# Mutating a minibinder against excisionase

The target is excisionase from Enterobacterales.

Target sequence: MHKNPVIFTRDILARYQISEKTLWKWRDKDKMPRAFLLPFPAPTIPGVPNRWRQSDVMEWEENNRKV

Starting binder sequence: MSFPEKLRLSIAARSLFRQAVEAAGDPRAVRRIFAQIEALLDEISPDDSPETRRKKRRVRAAKREIARRAAAGEEIYDDDFYDDFDDIIDDFLD

Computed backbone of the complex, before any changes:
């Protein structure tokens, strides 16, 4: 049984308890926190609204791992 | 501590900060909430480096600003205040 829902910007903000401005910074490699190896992923399905697959978000969390 | 683990603790700290803003009229509640925030951040950065001290000073400054606004009768909620705290917490992920 496999679920991979599409989530919206407001779901990202609620997940990480961040502001929309902070999410903008996280998505921009020039403004993202120094700790990030990768910017927060671009929406899987860009548009109005922007949409992410949950798996892409989870993968980003894992791939930001430092040695 | 891995990045996913640091991120989880940072989410808890950000949530607690929002609770402290909501409870700003109760200085004892604010102090209790910030003790929890500081404990989470100590787990993320247990070292005693100048950089870590600087980051922790910014957290204490945010606590003082809540108290100052509450004492002055000012609006506590401010989008910039949340953005500034997010910046502080993002530095702890390093």
């Amino acid at each position: 049984m496999h679920k991979n829902p599409v989530i919206f910007t407001r779901d990202i903000l609620a997940r990480y308890q961040i502001s929309e401005k902070t999410l903008w910074k996280w998505r921009d490699k020039d403004k993202m926190p120094r700790a990030f190896l990768l910017p927060f992923p671009a929406p899987t399905i860009p548009g109005v609204p922007n949409r992410w697959r949950q798996s892409d978000v989870m993968e980003w969390e894992e791939n930001n791992r430092k040695v | 501590m891995s990045f996913p683990e640091k991120l989880r603790l940072s989410i808890a700290a950000r949530s607690l900060f929002r609770q402290a803003v909501e409870a700003a009229g109760d200085p004892r509640a604010v102090r209790r909430i910030f003790a929890q925030i500081e404990a989470l951040l100590d787990e993320i950065s247990p070292d005693d480096s100048p950089e870590t001290r600087r980051k922790k000073r910014r957290v204490r400054a945010a606590k003082r600003e809540i108290a100052r606004r509450a004492a002055a009768g000012e609006e506590i909620y401010d989008d910039d205040f949340y953005d500034d705290f997010d910046d502080i917490i993002d530095d702890f992920l390093d």

All structures and binding effects described here come from computation, not measurement.

## Arg18Glu and Asp87His

Are Arg18Glu and Asp87His together predicted to sacrifice binding strength?

Yes, a great deal, so the starting design remains the running best. There, binder Arg18 hydrogen-bonds to the backbone of target Gln17, and binder Asp87 forms a salt bridge with target Lys25. The variant cannot be placed reliably on the target. Both interactions are probably lost, but the mutations' effects cannot be separated.

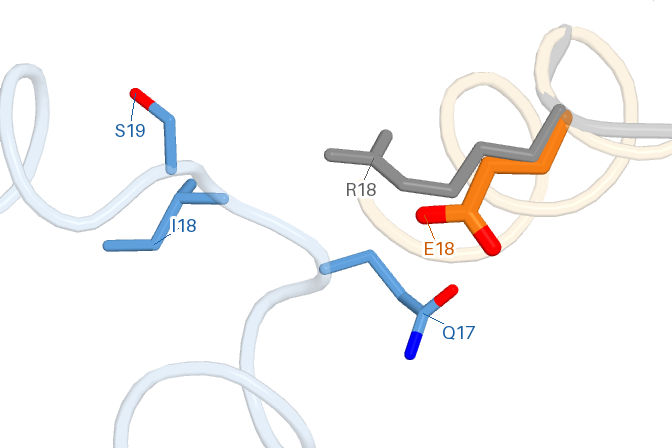
Arg18Glu laid onto the earlier design's pose, with the old side chain gray, the new one orange, and target Gln17, Ile18 and Ser19 blue. The close-ups each come from a single predicted structure, whose polar contacts are dashed; the description keeps to bonds found in a majority of the models.

## Ser2Thr

Is the Ser2Thr variant expected to bind more tightly than the running best?

No; predicted binding is essentially unchanged, and Ser2 stays. Either side chain at this binder loop position only grazes target Arg65.

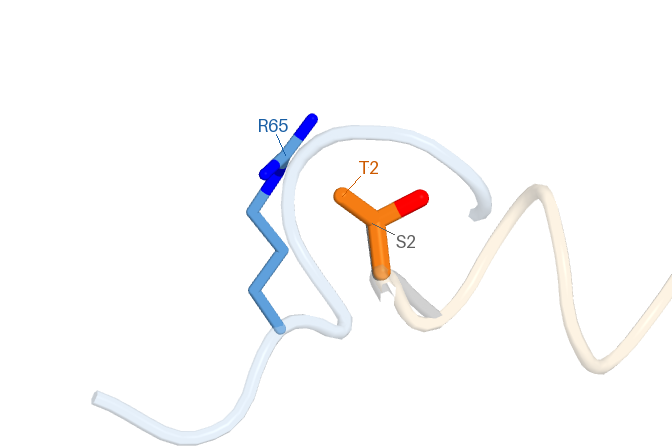
Ser2Thr beside target Arg65.

## Ser15Ala and Asp83Ser

What verdict would you give Ser15Ala with Asp83Ser?

Favourable; predicted binding rises sharply, and both mutations enter the running best. In binder helix 1, Ala15 rests against target Gln17 as serine did. In helix 4, Ser83 stays against target Lys21 but trades a hydrogen bond to target Ser19 for one to Lys25.

Binder Arg14 also gains hydrogen bonds to the backbone of target Tyr16 and Gln17, and binder Arg18 meets target Ile18. Alanine may steady its helix, and serine may fit more easily than aspartate, but neither can be credited alone.

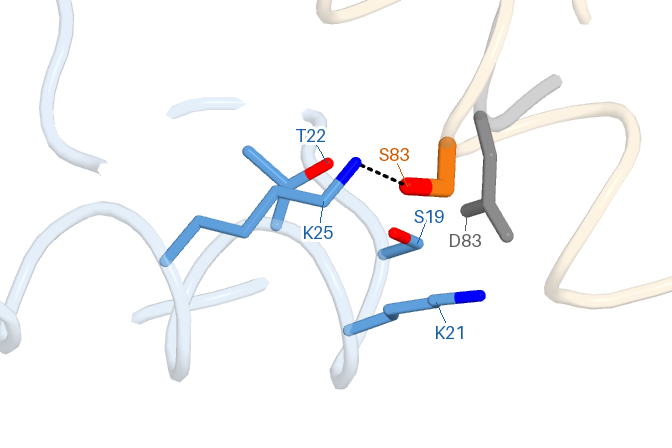
Asp83Ser with target Ser19, Lys21, Thr22 and Lys25.

## Arg18Ser

Does Arg18Ser cost predicted binding strength?

Yes, heavily, and arginine is kept. From binder helix 1, Arg18 lies along target Gln17 and Ile18 and hydrogen-bonds to the Gln17 backbone. Serine, apparently too short, makes no lasting contact, and binder Arg14 loses its bonds to the target backbone too.

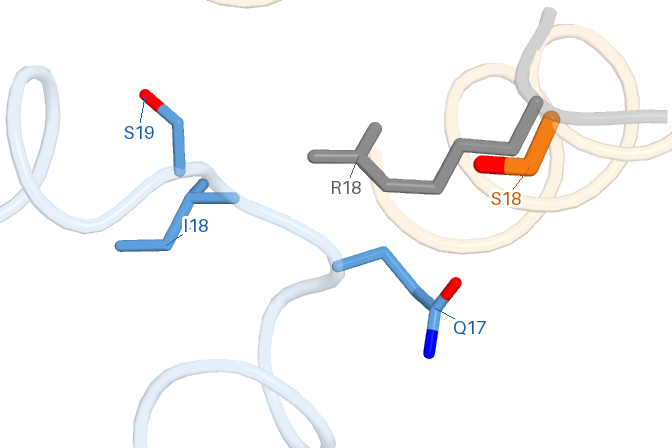
Arg18Ser with target Gln17, Ile18 and Ser19.

## Asp86Lys

Is the Asp86Lys variant predicted to hold the target more tightly than the running best?

No; computed binding is far weaker, so aspartate stays. Asp86, in binder helix 4, nestles against target Ile18 and Thr22, hydrogen-bonding to Thr22 and the Ser19 backbone. Lysine is longer, positive and unable to accept such bonds, which may explain why no dependable binding arrangement emerges.

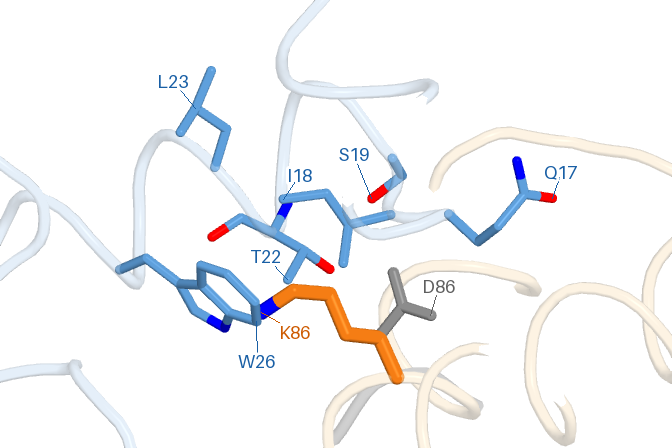
Asp86Lys laid onto the earlier design's pose, near target Ile18, Ser19 and Thr22.

## Leu7Phe

How would you judge Leu7Phe for binding the target?

Favourably; modelled binding goes up, and this variant becomes the running best. Leu7, in binder helix 1, touches target Tyr16 and Glu61. Phenylalanine keeps these contacts and also reaches target Trp26, Phe36 and Trp60. Its ring seems to fill this aromatic patch better, outweighing the lost contact between binder Phe3 and target Asn64.

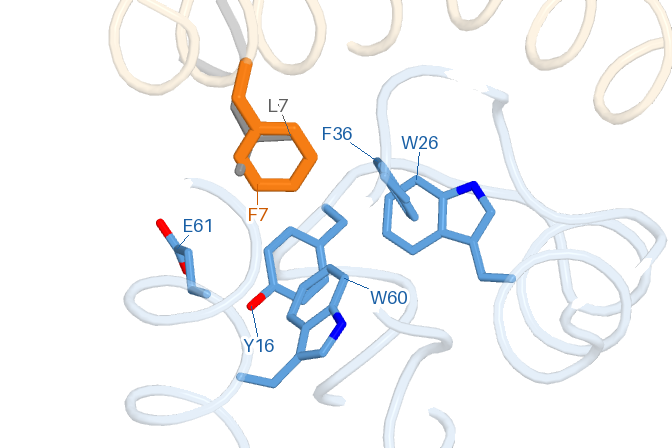
Leu7Phe among target Tyr16, Trp26, Phe36, Trp60 and Glu61.

## Asp86Arg

Is Asp86Arg expected to sacrifice binding strength?

Yes, the predicted loss is large, and the mutation is dropped. Binder Asp86 hydrogen-bonds to target Ser19 and Thr22, whereas the arginine variant has no trustworthy placement. As with lysine, a long positive donor appears unsuited to a site that accommodates a short acceptor.

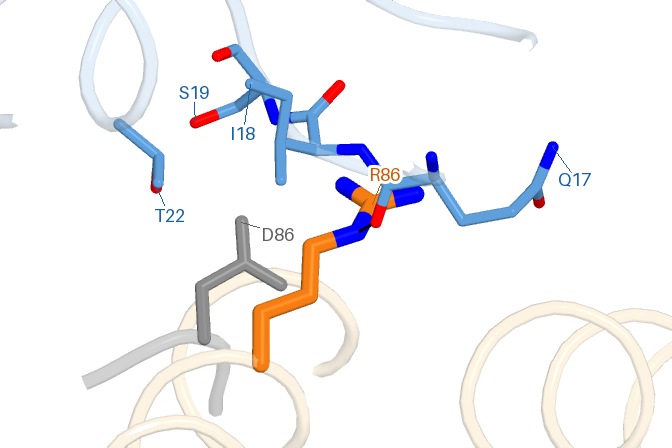
Asp86Arg with target Gln17, Ile18, Ser19 and Thr22.

## Leu40Ile

In the model, does the Leu40Ile variant bind more tightly than the running best?

No, predicted binding is about the same, so Leu40 remains. Neither side chain at this position in binder helix 2 has a persistent contact with the target. Binder Asp80 gains a contact with target Lys21, without evident benefit.

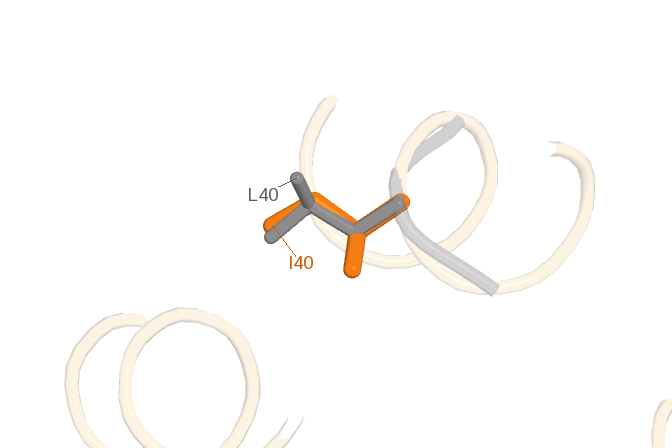
Leu40Ile, with no target residue near enough to draw.

## Ser83Asp and Asp94Asn

What verdict do Ser83Asp and Asp94Asn earn together?

Unfavourable; predicted binding falls steeply, and neither is kept. Binder Asp83 gives up serine's hydrogen bond to target Lys25 for one to Ser19 and a salt bridge with Lys21. At the binder's tip, Asn94 bonds to the backbone of target Arg34 and Ala35, residues that aspartate only brushed.

Meanwhile, binder Asp79 loses its hydrogen bonds to the backbone of target Glu20 and Lys21. That loss may outweigh the gains, though it cannot be assigned to either mutation.

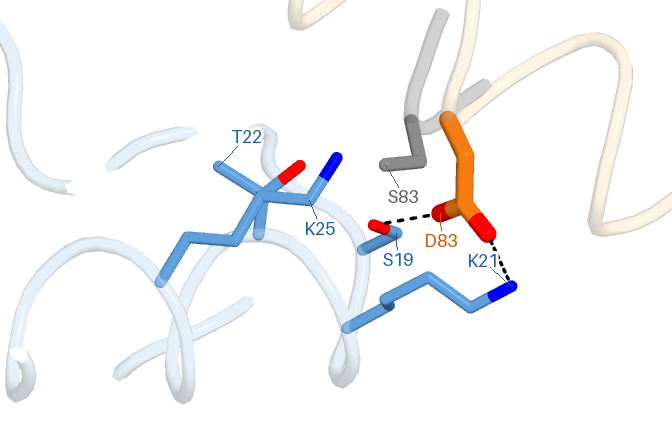
Ser83Asp with target Ser19, Lys21, Thr22 and Lys25.

## Asp87Gly

Does Asp87Gly give up computed binding strength?

No, predicted strength is preserved, though with no gain Asp87 stays. Glycine removes the salt bridge from this position in binder helix 4 to target Lys25, so that bridge appears dispensable. This casts suspicion on Arg18Glu in the first variant, although histidine at binder position 87 could behave differently from glycine.

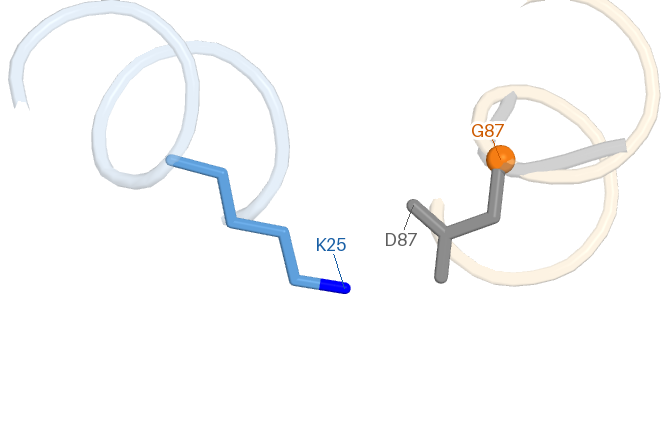
Asp87Gly beside target Lys25.

## Asp94Tyr

Is tighter binding than the running best predicted for the Asp94Tyr variant?

No, modelled binding hardly moves, and the mutation is set aside. Tyrosine leans on target Arg34 and Ala35, which aspartate scarcely reaches. Extra contact at a probably mobile chain end may be worth little.

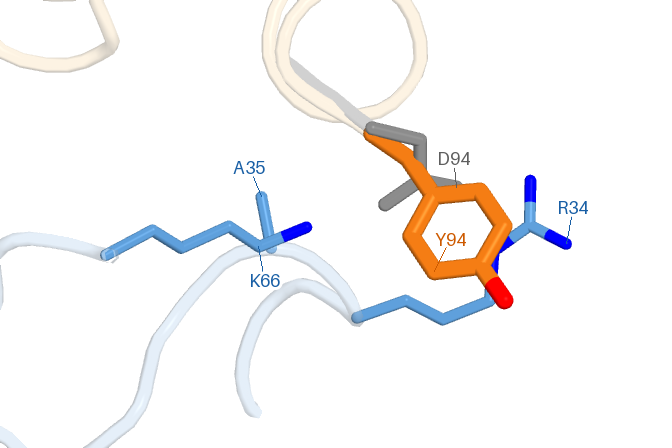
Asp94Tyr with target Arg34, Ala35 and Lys66.

## Ile11Phe

What verdict would you give Ile11Phe for binding the target?

Unfavourable; computed binding goes down, and isoleucine stays. Ile11, in binder helix 1, fits against target Tyr16 and Gln17, while phenylalanine retains only Tyr16. The ring probably has the wrong shape here, just one turn from where it helped.

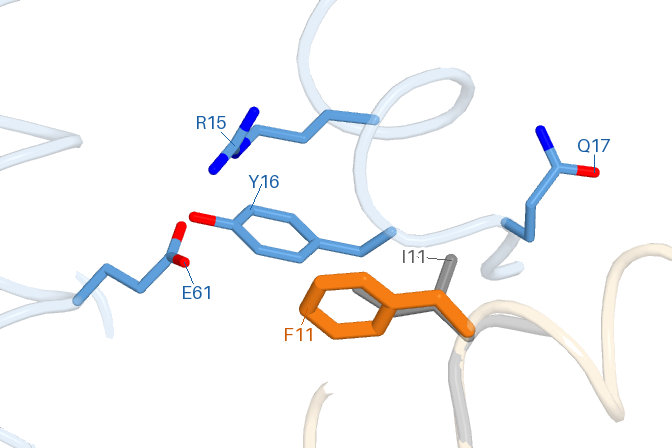
Ile11Phe with target Arg15, Tyr16, Gln17 and Glu61.

## Ala15Pro and Arg18Tyr

Do Ala15Pro and Arg18Tyr sacrifice predicted binding strength?

Yes, severely, so both are discarded. Binder Pro15 still touches target Gln17, but Tyr18 loses arginine's hydrogen bond to that residue's backbone and merely skims the surface. Binder Ile11 also parts from target Gln17, and binder Arg14 loses its bonds to the target backbone. Proline may distort helix 1 and tyrosine lacks arginine's charge; either or both could be responsible.

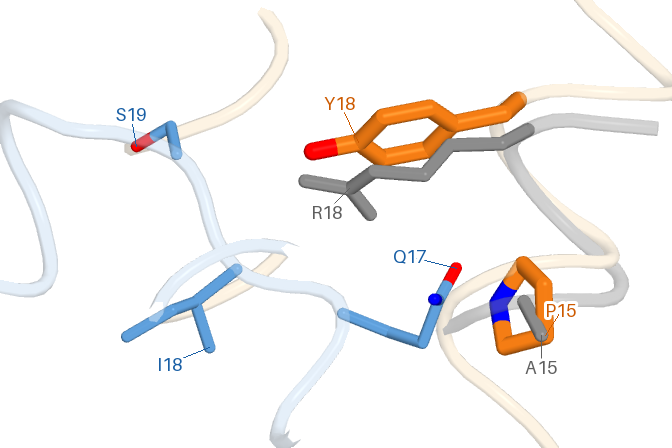
Arg18Tyr and Ala15Pro with target Gln17, Ile18 and Ser19.

## Arg18Thr

Is the Arg18Thr variant computed to bind more tightly than the running best?

No; predicted binding is weaker, and Arg18 is retained. Like serine, threonine is short and uncharged and fails to maintain contact with target Gln17 and Ile18. Hydrogen bonds also disappear between binder Asp79 and the target Glu20 backbone, and between binder Asp86 and the target Ser19 side chain.

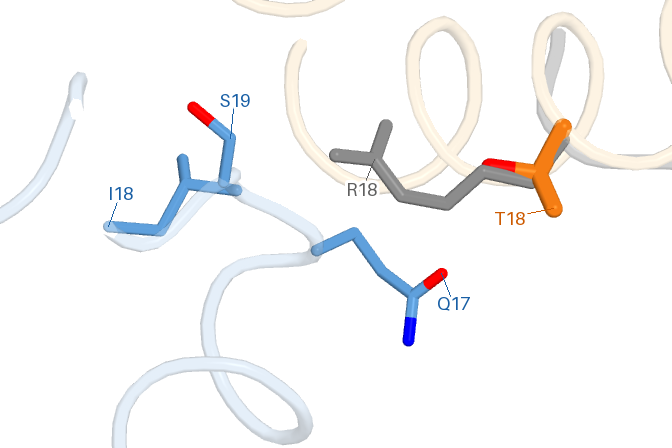
Arg18Thr with target Gln17, Ile18 and Ser19.

## Leu93Met

What is your verdict on Leu93Met?

Neutral; predicted binding is flat, and leucine remains. At the end of binder helix 4, Leu93 lightly brushes target Ala35 and Phe36, while methionine settles against Pro33 and Phe36. The cost of ordering its flexible chain may cancel the closer fit.

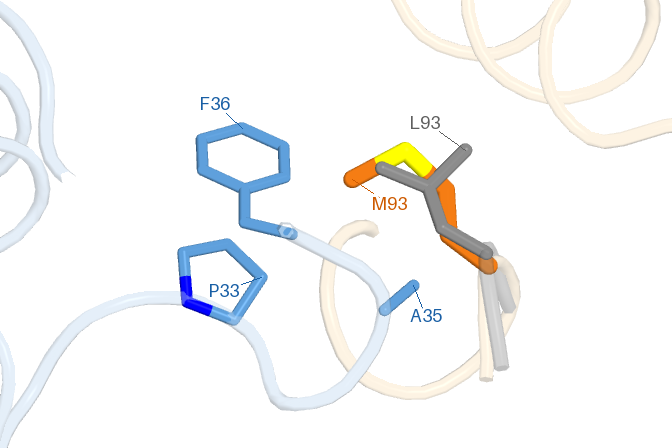
Leu93Met with target Pro33, Ala35 and Phe36.

## Ile76Asn

Is Ile76Asn predicted to sacrifice binding strength?

No, modelled strength improves, and the mutation joins the running best. Neither residue at this binder loop position engages the target steadily. Nearby, binder Asp79 gains contact with target Glu20, which also brings like charges together. The contacts do not explain the improvement.

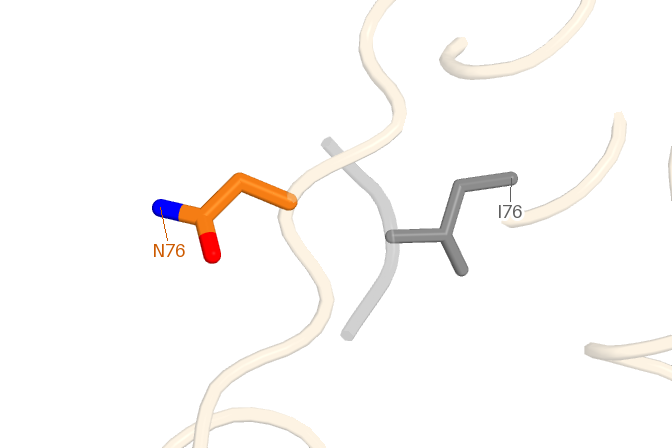
Ile76Asn, with no target residue close enough to show.

## Ser83Asp and Asp94Ser

Is the variant with Ser83Asp and Asp94Ser expected to bind more tightly than the running best?

No; computed binding is weaker, and neither mutation is carried forward. Binder Asp83 hydrogen-bonds to target Ser19 and Thr22 and forms a salt bridge with Lys25, yet binder Arg14 loses its bonds to the backbone of target Tyr16 and Gln17. Binder Ser94, like aspartate, hardly meets target Arg34 and Ala35.

Both variants restoring Asp83 fare worse, which suggests that serine suits this position, although each also alters position 94.

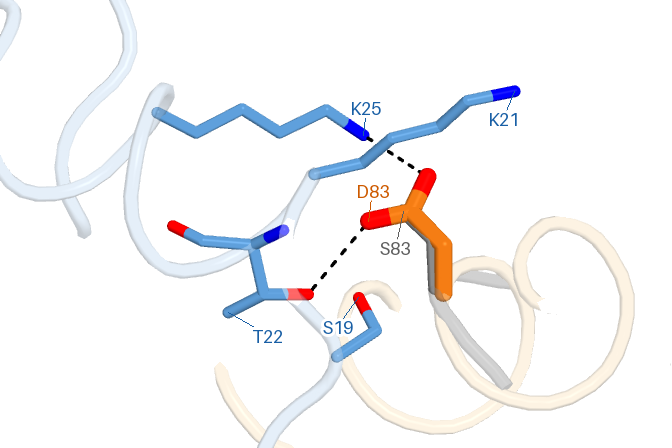
Ser83Asp near target Ser19, Lys21, Thr22 and Lys25.

## Arg18Lys

How would you rate Arg18Lys for binding the target?

Neutral; predicted binding holds level, and arginine stays. Lysine loses the hydrogen bond to the target Gln17 backbone and only grazes Gln17 and Ile18, while binder Asp94 gains a salt bridge with target Arg34. Since serine and threonine fare worse, length and positive charge may matter more here than that particular hydrogen bond.

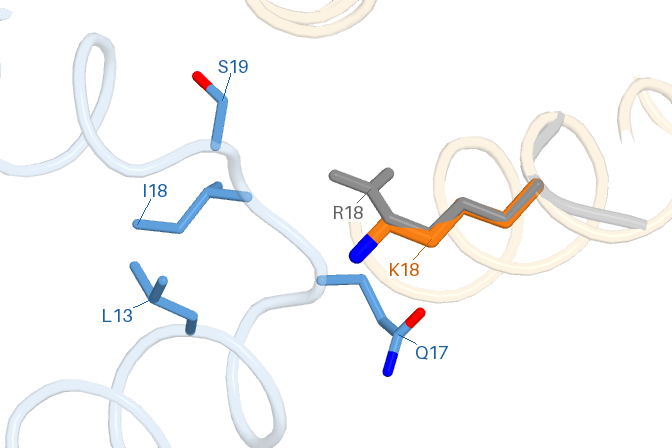
Arg18Lys with target Leu13, Gln17, Ile18 and Ser19.

## Pro4Ser

Does Pro4Ser cost binding strength in the model?

No, predicted strength is preserved, and the running best stands. Early in binder helix 1, serine replaces proline's close contact with target Arg65 by a hydrogen bond, and binder Asp94 gains a salt bridge with target Arg34. The exchange appears roughly even.

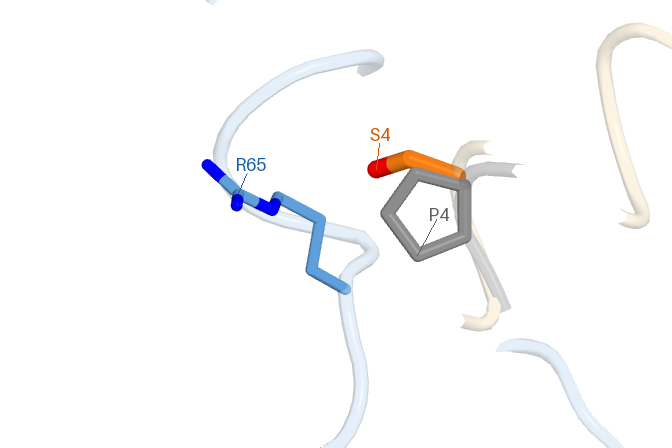
Pro4Ser beside target Arg65.

## What this target wants from a binder

The best design overall carries Leu7Phe, Ser15Ala, Ile76Asn and Asp83Ser. It is predicted to bind far better than the start, with a confidently modelled interface.

Its sequence: MSFPEKFRLSIAARALFRQAVEAAGDPRAVRRIFAQIEALLDEISPDDSPETRRKKRRVRAAKREIARRAAAGEENYDDDFYSDFDDIIDDFLD

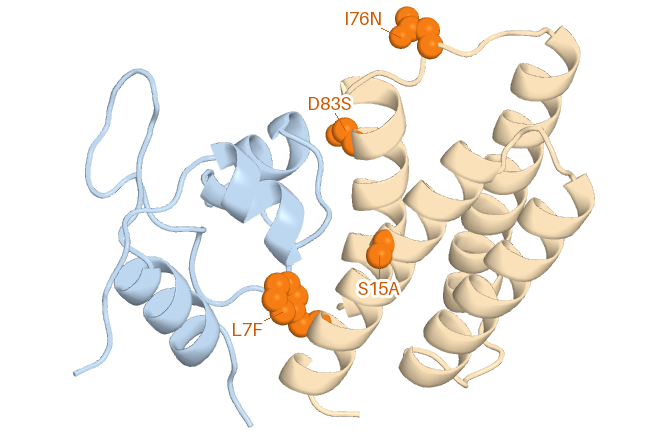
The whole final complex, with the target pale blue, the binder pale orange and side chains that differ from the start as orange spheres.

The predictions favour an interface carried by binder helices 1 and 4. On helix 1, they favour phenylalanine at position 7 for the target's aromatic patch and isoleucine at 11 against target Tyr16 and Gln17. Binder Arg14 bonds to the backbone of those same residues, and position 18 does best with long, positive arginine or lysine.

On helix 4, they favour Asp86 as a short hydrogen-bond acceptor for target Ser19 and Thr22, and probably a small serine at 83, whose benefit appears together with Ala15 on helix 1. Binder Phe3, Asp79, Asp80 and Asp90 also contact the target but are not varied. Asparagine is preferred at loop position 76, for unclear reasons.

The predictions argue against positive residues at binder position 86, short uncharged ones at 18 and a bulky ring at 11. Extra contacts at positions 93 and 94 bring no computed gain, and the salt bridge from position 87 appears optional.